Mutational analysis of a nanobody directed at the molybdopterin synthase sulfur carrier subunit

The nanobody studied here covers a largely hydrophobic patch of β-strands and adjoining loops, edged by charged residues, on the molybdopterin synthase sulfur carrier subunit from Pseudomonadota. All structures and effects are computed rather than measured, each outcome reflecting how a predicted interface is rated.

Target sequence: MVKILFFGDLVDTLGMASDEIELQPDVTDVERLLFVLSRRGEMWKKMLLGNPKLSVTVNKQFAEKSSAVKDGDEIALVGFAVA

Starting nanobody: QVQLVETGGGLVQPGGSLRLSCTASGFTFSSYDMHWVRQAPGKGLEWLSGIIVELGLMFYADSVKGRFTISRDNAKNTLYLQMNSLQPDDTAVYFCAKIEISGGRFIIRYWGQGTQVTVSS

A model of the two together, with the target as the first chain:
Amino acid sequence: MVKILFFGDLVDTLGMASDEIELQPDVTDVERLLFVLSRRGEMWKKMLLGNPKLSVTVNKQFAEKSSAVKDGDEIALVGFAVA
Amino acid sequence: QVQLVETGGGLVQPGGSLRLSCTASGFTFSSYDMHWVRQAPGKGLEWLSGIIVELGLMFYADSVKGRFTISRDNAKNTLYLQMNSLQPDDTAVYFCAKIEISGGRFIIRYWGQGTQVTVSS
């Protein structure tokens, strides 16, 4: 299981502040995790795959799309809108 | 009673630097996310930077990333914004804020009077 936290305008646009999911064996990095989450709907795809302003952390450290994810990790997805 | 007081603005030439301070009172400063926003003449509010307490990390808008640094001193209840490489487009009134974001819009719950930053040759 991984814990996912949402910050900024993602809370409103995605409709949740947190989630917890079971990792499938082939979901080993941030990019794959974002792809899995993006399949939930068009807004998820837009905000997670089409948003260059998205920041991701793994266990409270900034992460890249290639950064590893594993069972027990805490993933934060952070987006702030520009007015 | 929540109060935020911004200081440190002024007139500076392009390429110059300023450090803004925001002194907070009336709430447990260390427990809340804090942000800097600005409003240029005739424009809406622009979010610049914020500290997310749960993560212990600082975040920046692309327009200021690499030039501005947010920090805070919880013992002094003070939020800082170090601004380097200032350009005329940075001219604005700067506010520190506790904000609420809903539907992709900033809603400022508390802010100070602001401090004017003017970048002109």

Numbering runs sequentially along each chain and follows no antibody scheme. Initially, the binder's CDR2 loop supplies most of the interface, with Ile52, Glu54, Leu55, Leu57 and Phe59 spread over a target surface that includes Phe7, Phe62 and Val78. Binder His35, in CDR1, and Trp47, in the framework, rest against target Phe80. Each mutant is made from the incumbent, the best design so far, and compared with it.

(1) Ser102Thr+Gly104Leu alters CDR3, where Ser102 has no persistent target contact and Gly104 only grazes target Asp12. The mutant's predicted affinity is about the same as the incumbent's, and neither mutation is kept. Thr102 remains unengaged, while Leu104 brushes target Val11, Asp12 and Gly15, apparently burying too little of its hydrophobic surface to matter.

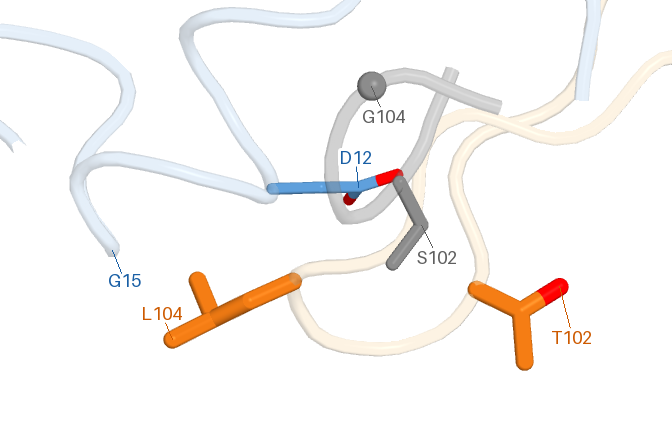
Ser102Thr+Gly104Leu near target Asp12 and Gly15, with the old binder overlaid on the new pose, old side chains in gray, new ones in orange and target residues in blue. These views use one predicted model apiece and draw its polar contacts as dashes; the description keeps to bonds found in a majority of the models.

(2) Ile52Val shortens a CDR2 side chain that lies against target Phe7, Val78 and Phe80. The computed binding outcome is a large loss relative to the incumbent, which stays. No reliable binding pose emerges, suggesting that in this background even one carbon matters to the filling of this hydrophobic cluster.

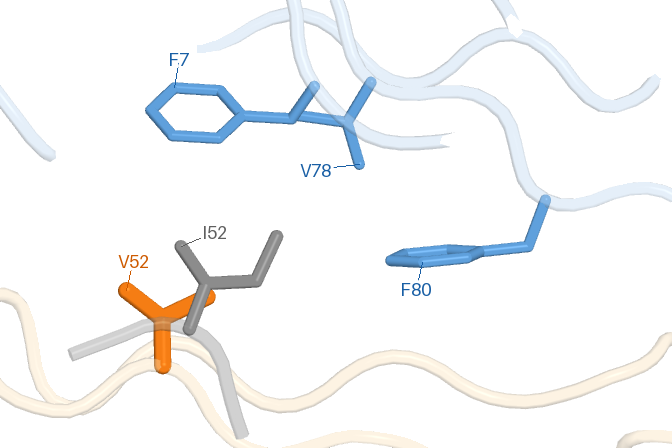
Ile52Val overlaid on the incumbent's pose, with target Phe7, Val78 and Phe80.

(3) Ile101Tyr places an aromatic ring at a CDR3 position lacking any consistent target contact. In comparison to the incumbent, the mutant shows essentially no change in predicted affinity and is set aside. Tyr101 reaches target Val11, but this added contact brings no evident benefit.

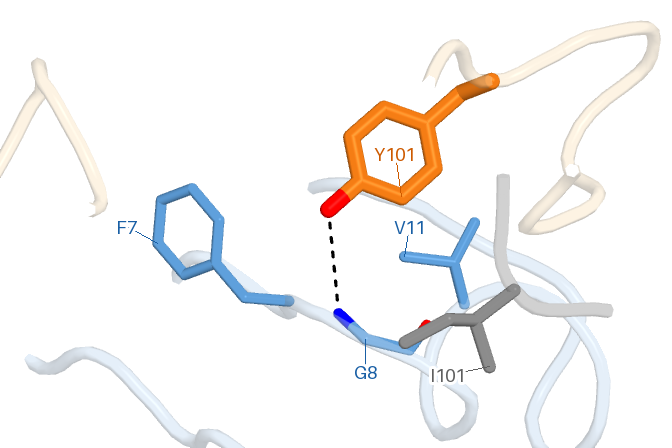
Ile101Tyr in the new pose, with target Phe7, Gly8 and Val11.

(4) Leu57Gln+Gly104Leu replaces a CDR2 leucine resting on target Thr57 and Phe62, along with the CDR3 glycine beside target Asp12. The mutant is expected to engage the target far less tightly than the incumbent does, and is discarded. It cannot be placed with confidence. Because Leu104 is tolerated in mutant 1, suspicion falls on the polar glutamine, a poor substitute for leucine against an aromatic ring, although its effect is not isolated.

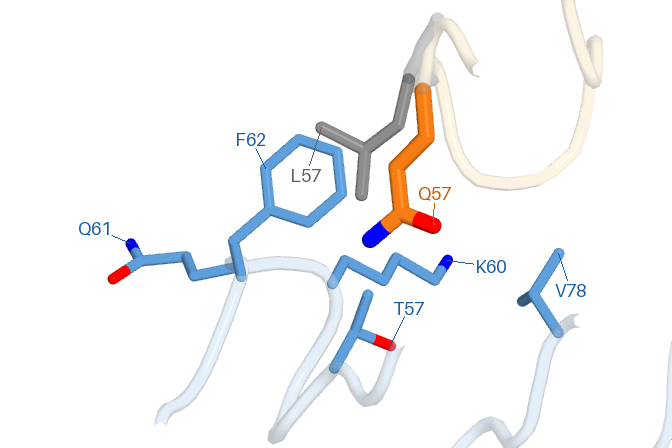
Leu57Gln overlaid on the incumbent's pose, with target Thr57, Phe62 and their neighbours.

(5) Gly104Arg puts a long, cationic side chain where CDR3 only skims target Asp12. The mutation is predicted to be beneficial for binding, and the mutant becomes the incumbent. Arg104 lies along target Leu5, Phe6 and Phe7, forms a backbone-to-backbone hydrogen bond with target Gly8, and hydrogen-bonds to the backbone of target Ala17. Binder Arg105 also meets target Val11, and binder Glu54 no longer sits near the like-charged target Glu74. Arginine plausibly suits this edge because it combines reach with hydrogen-bond donors for exposed backbone.

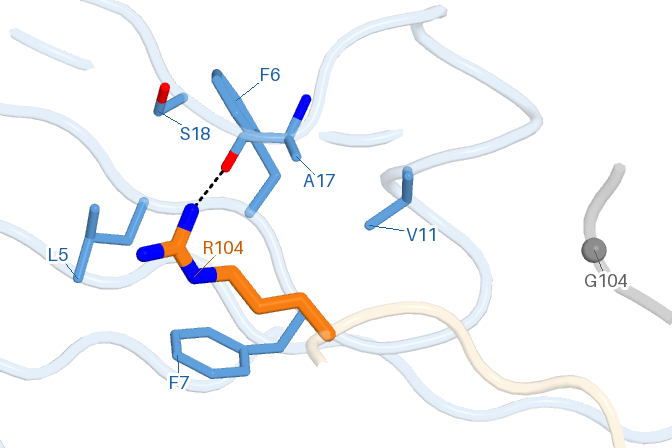
Gly104Arg in the new pose, with target Leu5, Phe6, Phe7, Val11, Ala17 and Ser18.

(6) Ile107Gly removes a CDR3 side chain that has no stable contact with the target. Modelled affinity is lower than the incumbent's, so Ile107 stays. Gly107 is equally unengaged, but binder Arg104 loses its contacts with target Leu5, Phe7 and Gly8. The effect is presumably indirect, perhaps because glycine makes the loop more flexible.

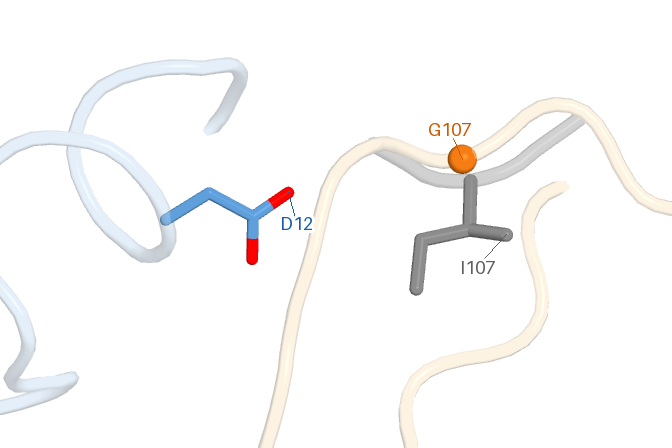
Ile107Gly, shown with target Asp12.

(7) Arg104Ser shortens the CDR3 residue that runs along target Leu5, Phe6 and Phe7 and bonds to target Gly8 and Ala17. Against the incumbent, the predicted outcome is a loss, and arginine is retained. Ser104 only skirts target Val11, Asp12 and Gly15, and is probably too short to replace it. Binder Arg105 leaves target Val11 and binder Glu54 again approaches target Glu74, although binder Phe106 gains a backbone hydrogen bond to target Asp12.

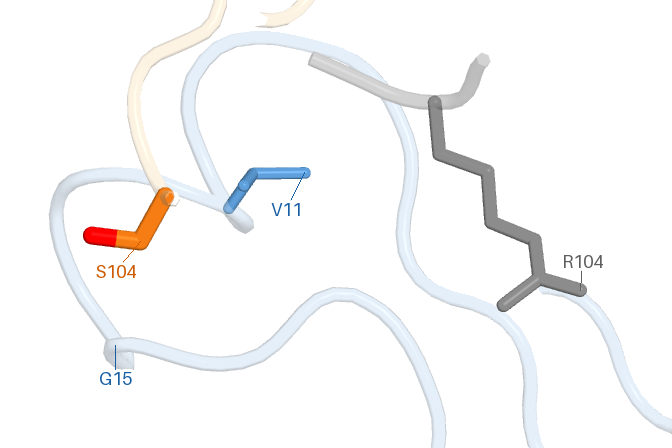
Arg104Ser in the new pose, with target Val11 and Gly15.

(8) Glu54Gly strips away a CDR2 side chain that leans on target Phe7. Compared with the incumbent, the mutant shows a large loss of predicted affinity and is dropped. Its placement is uncertain, but lost cover over the aromatic ring and a looser CDR2 are both plausible causes.

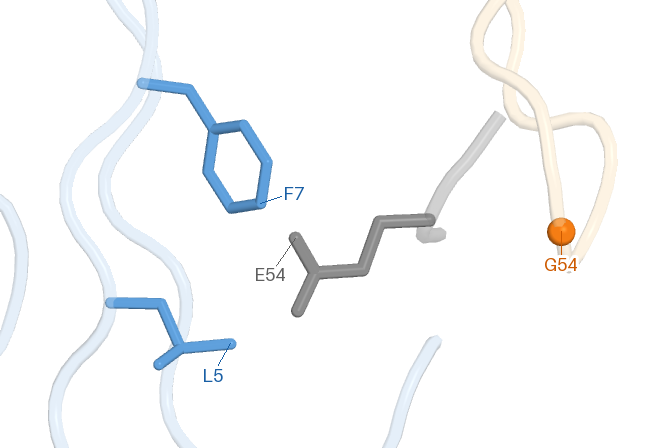
Glu54Gly overlaid on the incumbent's pose, with target Leu5 and Phe7.

(9) Phe106Leu removes a CDR3 ring that sits against target Gly8 and Phe80 in the incumbent. The mutant is modelled as engaging the target less tightly and is not kept. Leu106 makes only glancing contact with target Gly8 and Asp12, and binder Arg104 disengages from target Leu5, Phe7 and Gly8. An aromatic ring seems better able to span the distance to target Phe80.

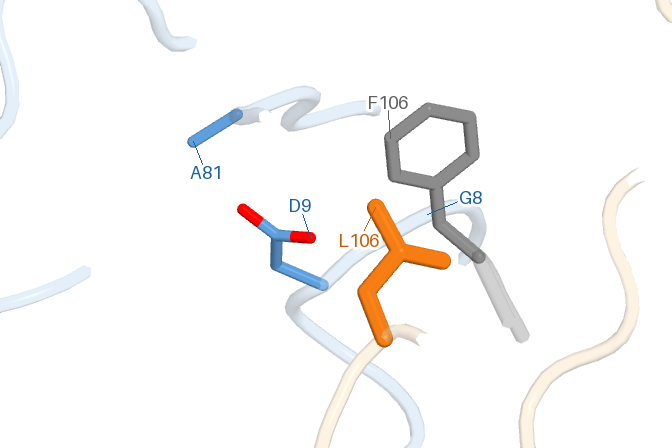
Phe106Leu in the new pose, with target Gly8, Asp9 and Ala81.

(10) Glu54Leu exchanges the CDR2 acid beside target Phe7 for a hydrophobic residue. This is predicted to be detrimental to binding, and the incumbent stands. Leu54 still contacts target Phe7, while binder Arg104 trades target Leu5, Phe7 and Gly8 for Gly15. Hydrophobicity alone does not appear to satisfy position 54, though the local contacts do not show why.

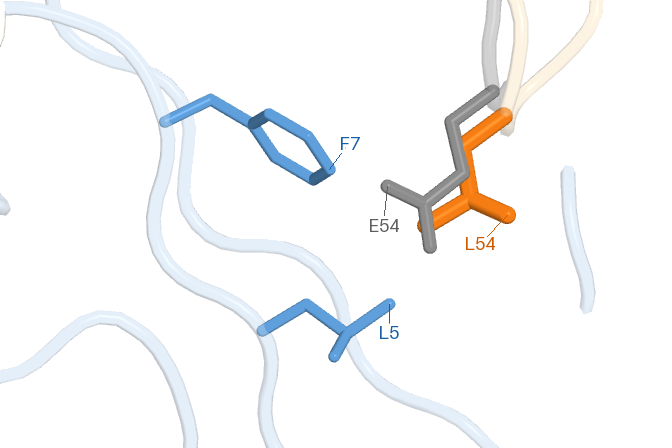
Glu54Leu beside target Leu5 and Phe7.

(11) Glu54Lys reverses the charge of the same CDR2 residue on target Phe7. Predicted affinity is lower than the incumbent's, so glutamate remains. Lys54 touches target Leu5 and Phe7 but forms no salt bridge with target Glu74. Binder Arg104 shifts as in mutant 10, and binder Phe106 gains contact with target Asp9. A positive charge without a partner may offer little here.

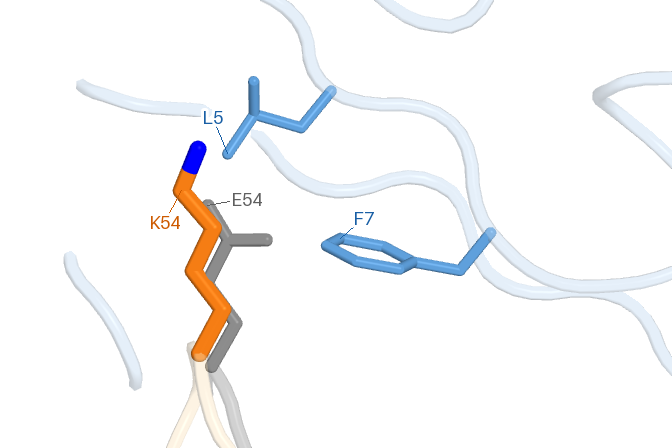
Glu54Lys beside target Leu5 and Phe7.

(12) Leu55Trp+Met58Val changes two CDR2 residues, the first seated on target Phe7 and Ala76, the second just reaching target Phe62. The computed outcome is a large loss against the incumbent, and both mutations are rejected. No dependable pose is found. Tryptophan may be too bulky for the space that leucine fills, but a contribution from Val58 cannot be excluded.

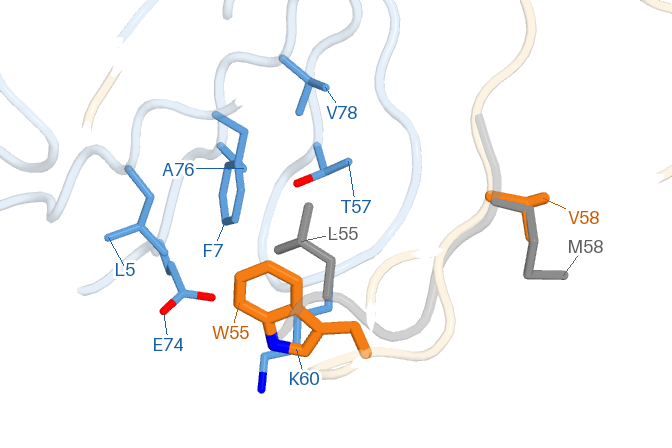
Leu55Trp+Met58Val overlaid on the incumbent's pose, with target residues including Phe7, Ala76 and Val78.

(13) Ile99Ala+Phe106Tyr trims a CDR3 residue with no regular target contact and adds a hydroxyl to the ring on target Gly8 and Phe80. In comparison to the incumbent, the mutant shows a gain in predicted affinity, and both mutations are carried forward. Ala99 stays unengaged, whereas Tyr106 keeps the ring's contacts and adds target Val11. The broader packing may help, but the two mutations cannot be separated. Binder Glu54 is again near target Glu74, and binder Arg104 loses target Leu5, Phe7 and Gly8, so losing those contacts is unlikely to explain the earlier setbacks by itself.

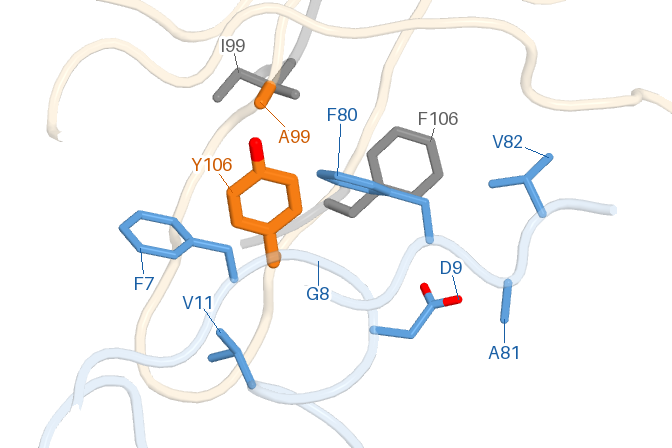
Ile99Ala+Phe106Tyr, with target residues including Gly8, Val11 and Phe80.

(14) Met58Ile+Arg104Gly alters the CDR2 methionine at the fringe of target Phe62 and removes the CDR3 arginine, now hydrogen-bonded to the backbone of target Gly15. The mutant is expected to bind far less tightly than the incumbent and is discarded. Its position on the target is unresolved. Losing arginine is a likely cause, given mutants 5 and 7, although Ile58 may share responsibility.

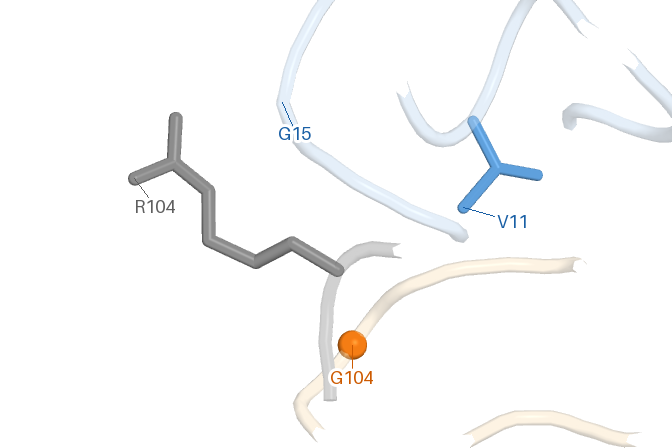
Arg104Gly beside target Val11 and Gly15.

(15) Ile101Tyr recurs in the current incumbent, where Ile101 still lacks a lasting target contact. Applied to this binder, it is predicted to be strongly detrimental and is not kept. Tyr101 meets target Val11 and hydrogen-bonds to the backbone of target Gly8. However, binder Tyr106 loses target Val11 and binder Arg105 loses a salt bridge with target Asp12, even as binder Glu54 moves clear of target Glu74. The two tyrosines may compete for one site, which would explain the contrast with mutant 3.

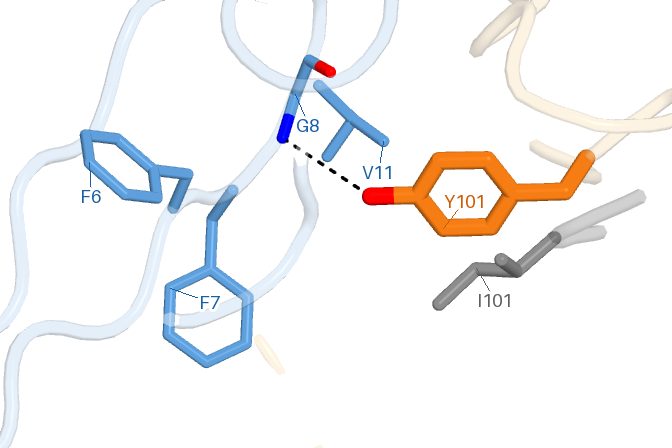
Ile101Tyr, with target Phe6, Phe7, Gly8 and Val11.

(16) Tyr106Lys replaces the CDR3 ring covering target Gly8, Val11 and Phe80. Computed affinity is far lower than the incumbent's, and tyrosine stays. Lys106 retains only a marginal contact with target Gly8. A flexible, charged chain probably cannot reproduce the ring's broad packing on this nonpolar patch.

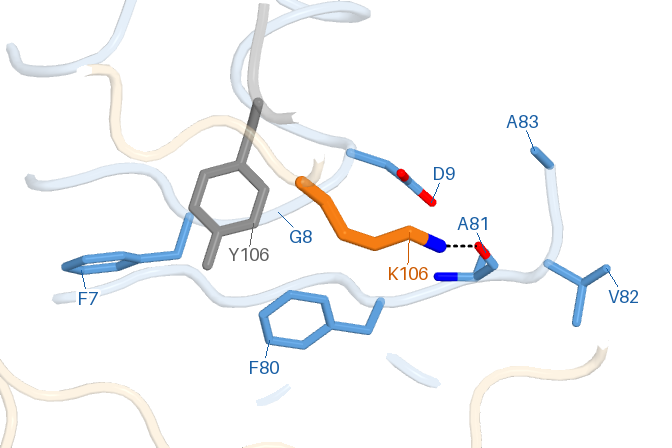
Tyr106Lys, with target residues including Gly8, Asp9 and Phe80.

(17) Asp33Glu lengthens a CDR1 acid that lightly touches target Phe7. With the incumbent as the point of comparison, the predicted outcome is a large loss, so Asp33 remains. Glu33 grazes target Phe7 and Phe80, and binder Glu54 is no longer close to target Glu74. These small changes do not explain the size of the loss, though pushing a carboxylate toward aromatic rings could carry a desolvation cost.

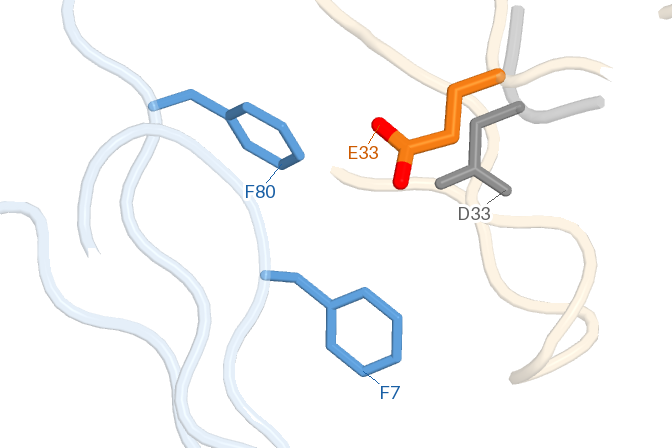
Asp33Glu beside target Phe7 and Phe80.

(18) Glu54Arg reverses the charge of the CDR2 residue lying on target Phe7 near the acidic target Glu74. The mutant is predicted to engage the target more tightly than the incumbent does, and replaces it. Arg54 rests on target Leu5 and Phe7 and forms a salt bridge with target Glu74, despite the nearby positive charges of target Lys3 and Lys60. Turning repulsion into an ion pair probably accounts for the gain. Lysine, tested in an earlier background, makes no such bridge, suggesting that arginine's reach and geometry matter as well as its charge.

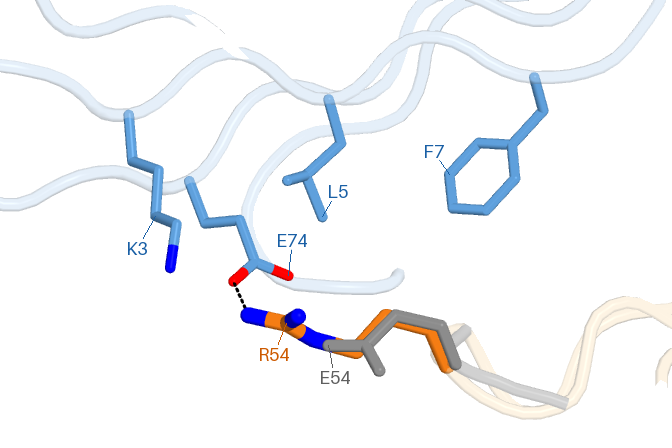
Glu54Arg, with target Lys3, Leu5, Phe7 and Glu74.

(19) Ile52Val+Arg105Lys shortens the CDR2 residue on target Phe7, Val78 and Phe80 and replaces the CDR3 arginine salt-bridged to target Asp12. The mutant shows about the same predicted affinity as the incumbent, which is retained. Val52 loses target Val78, Lys105 touches target Asp12 without the bridge, and binder Trp47 gains target Ala81. The contrast with mutant 2 may mean that the improved interface now tolerates valine, although compensation by Lys105 is also possible.

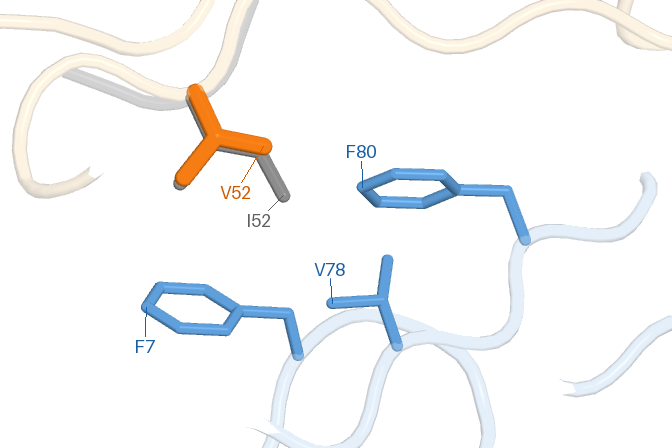
Ile52Val, with target Phe7, Val78 and Phe80.

The best design overall is mutant 18, carrying Glu54Arg+Ile99Ala+Gly104Arg+Phe106Tyr. It is predicted to bind far better than the starting nanobody, and its interface is modelled with confidence.

Final nanobody: QVQLVETGGGLVQPGGSLRLSCTASGFTFSSYDMHWVRQAPGKGLEWLSGIIVRLGLMFYADSVKGRFTISRDNAKNTLYLQMNSLQPDDTAVYFCAKAEISGRRYIIRYWGQGTQVTVSS

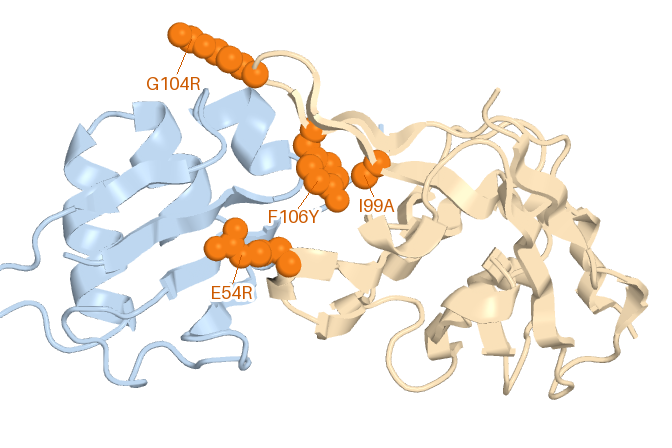
The final complex, with the target in pale blue, the binder in pale orange and the side chains that differ from the start as orange spheres.

The predictions favor a binder that covers the target's Phe7, Phe62, Val78 and Phe80 with well-fitted hydrophobic side chains. Binder Ile52, Leu55, Leu57 and Phe59 provide this core, with His35, Trp47 and Ile108 gathered around target Phe80, although Phe59 and these last three are untested by mutation. Binder position 106 calls for an aromatic ring, in the best design a tyrosine, accompanied by Ala99, that spans target Gly8, Val11 and Phe80. At the rim, arginine is favored at binder position 54, to pair with target Glu74, and at 104, where it can reach target backbone. Binder Arg105 pairs with target Asp12, but lysine is tolerated there alongside Val52.

The predictions disfavor glycine, leucine or lysine at binder position 54, small residues at 104, leucine or lysine at 106, glycine at 107, a longer acid at 33, and tyrosine at 101 once Tyr106 is present. Double mutants also caution, less directly, against a polar residue at 57 and a bulky one at 55. Because the same mutation can fare differently as its surroundings change, a new contact is best judged by what it preserves of the rest of the interface.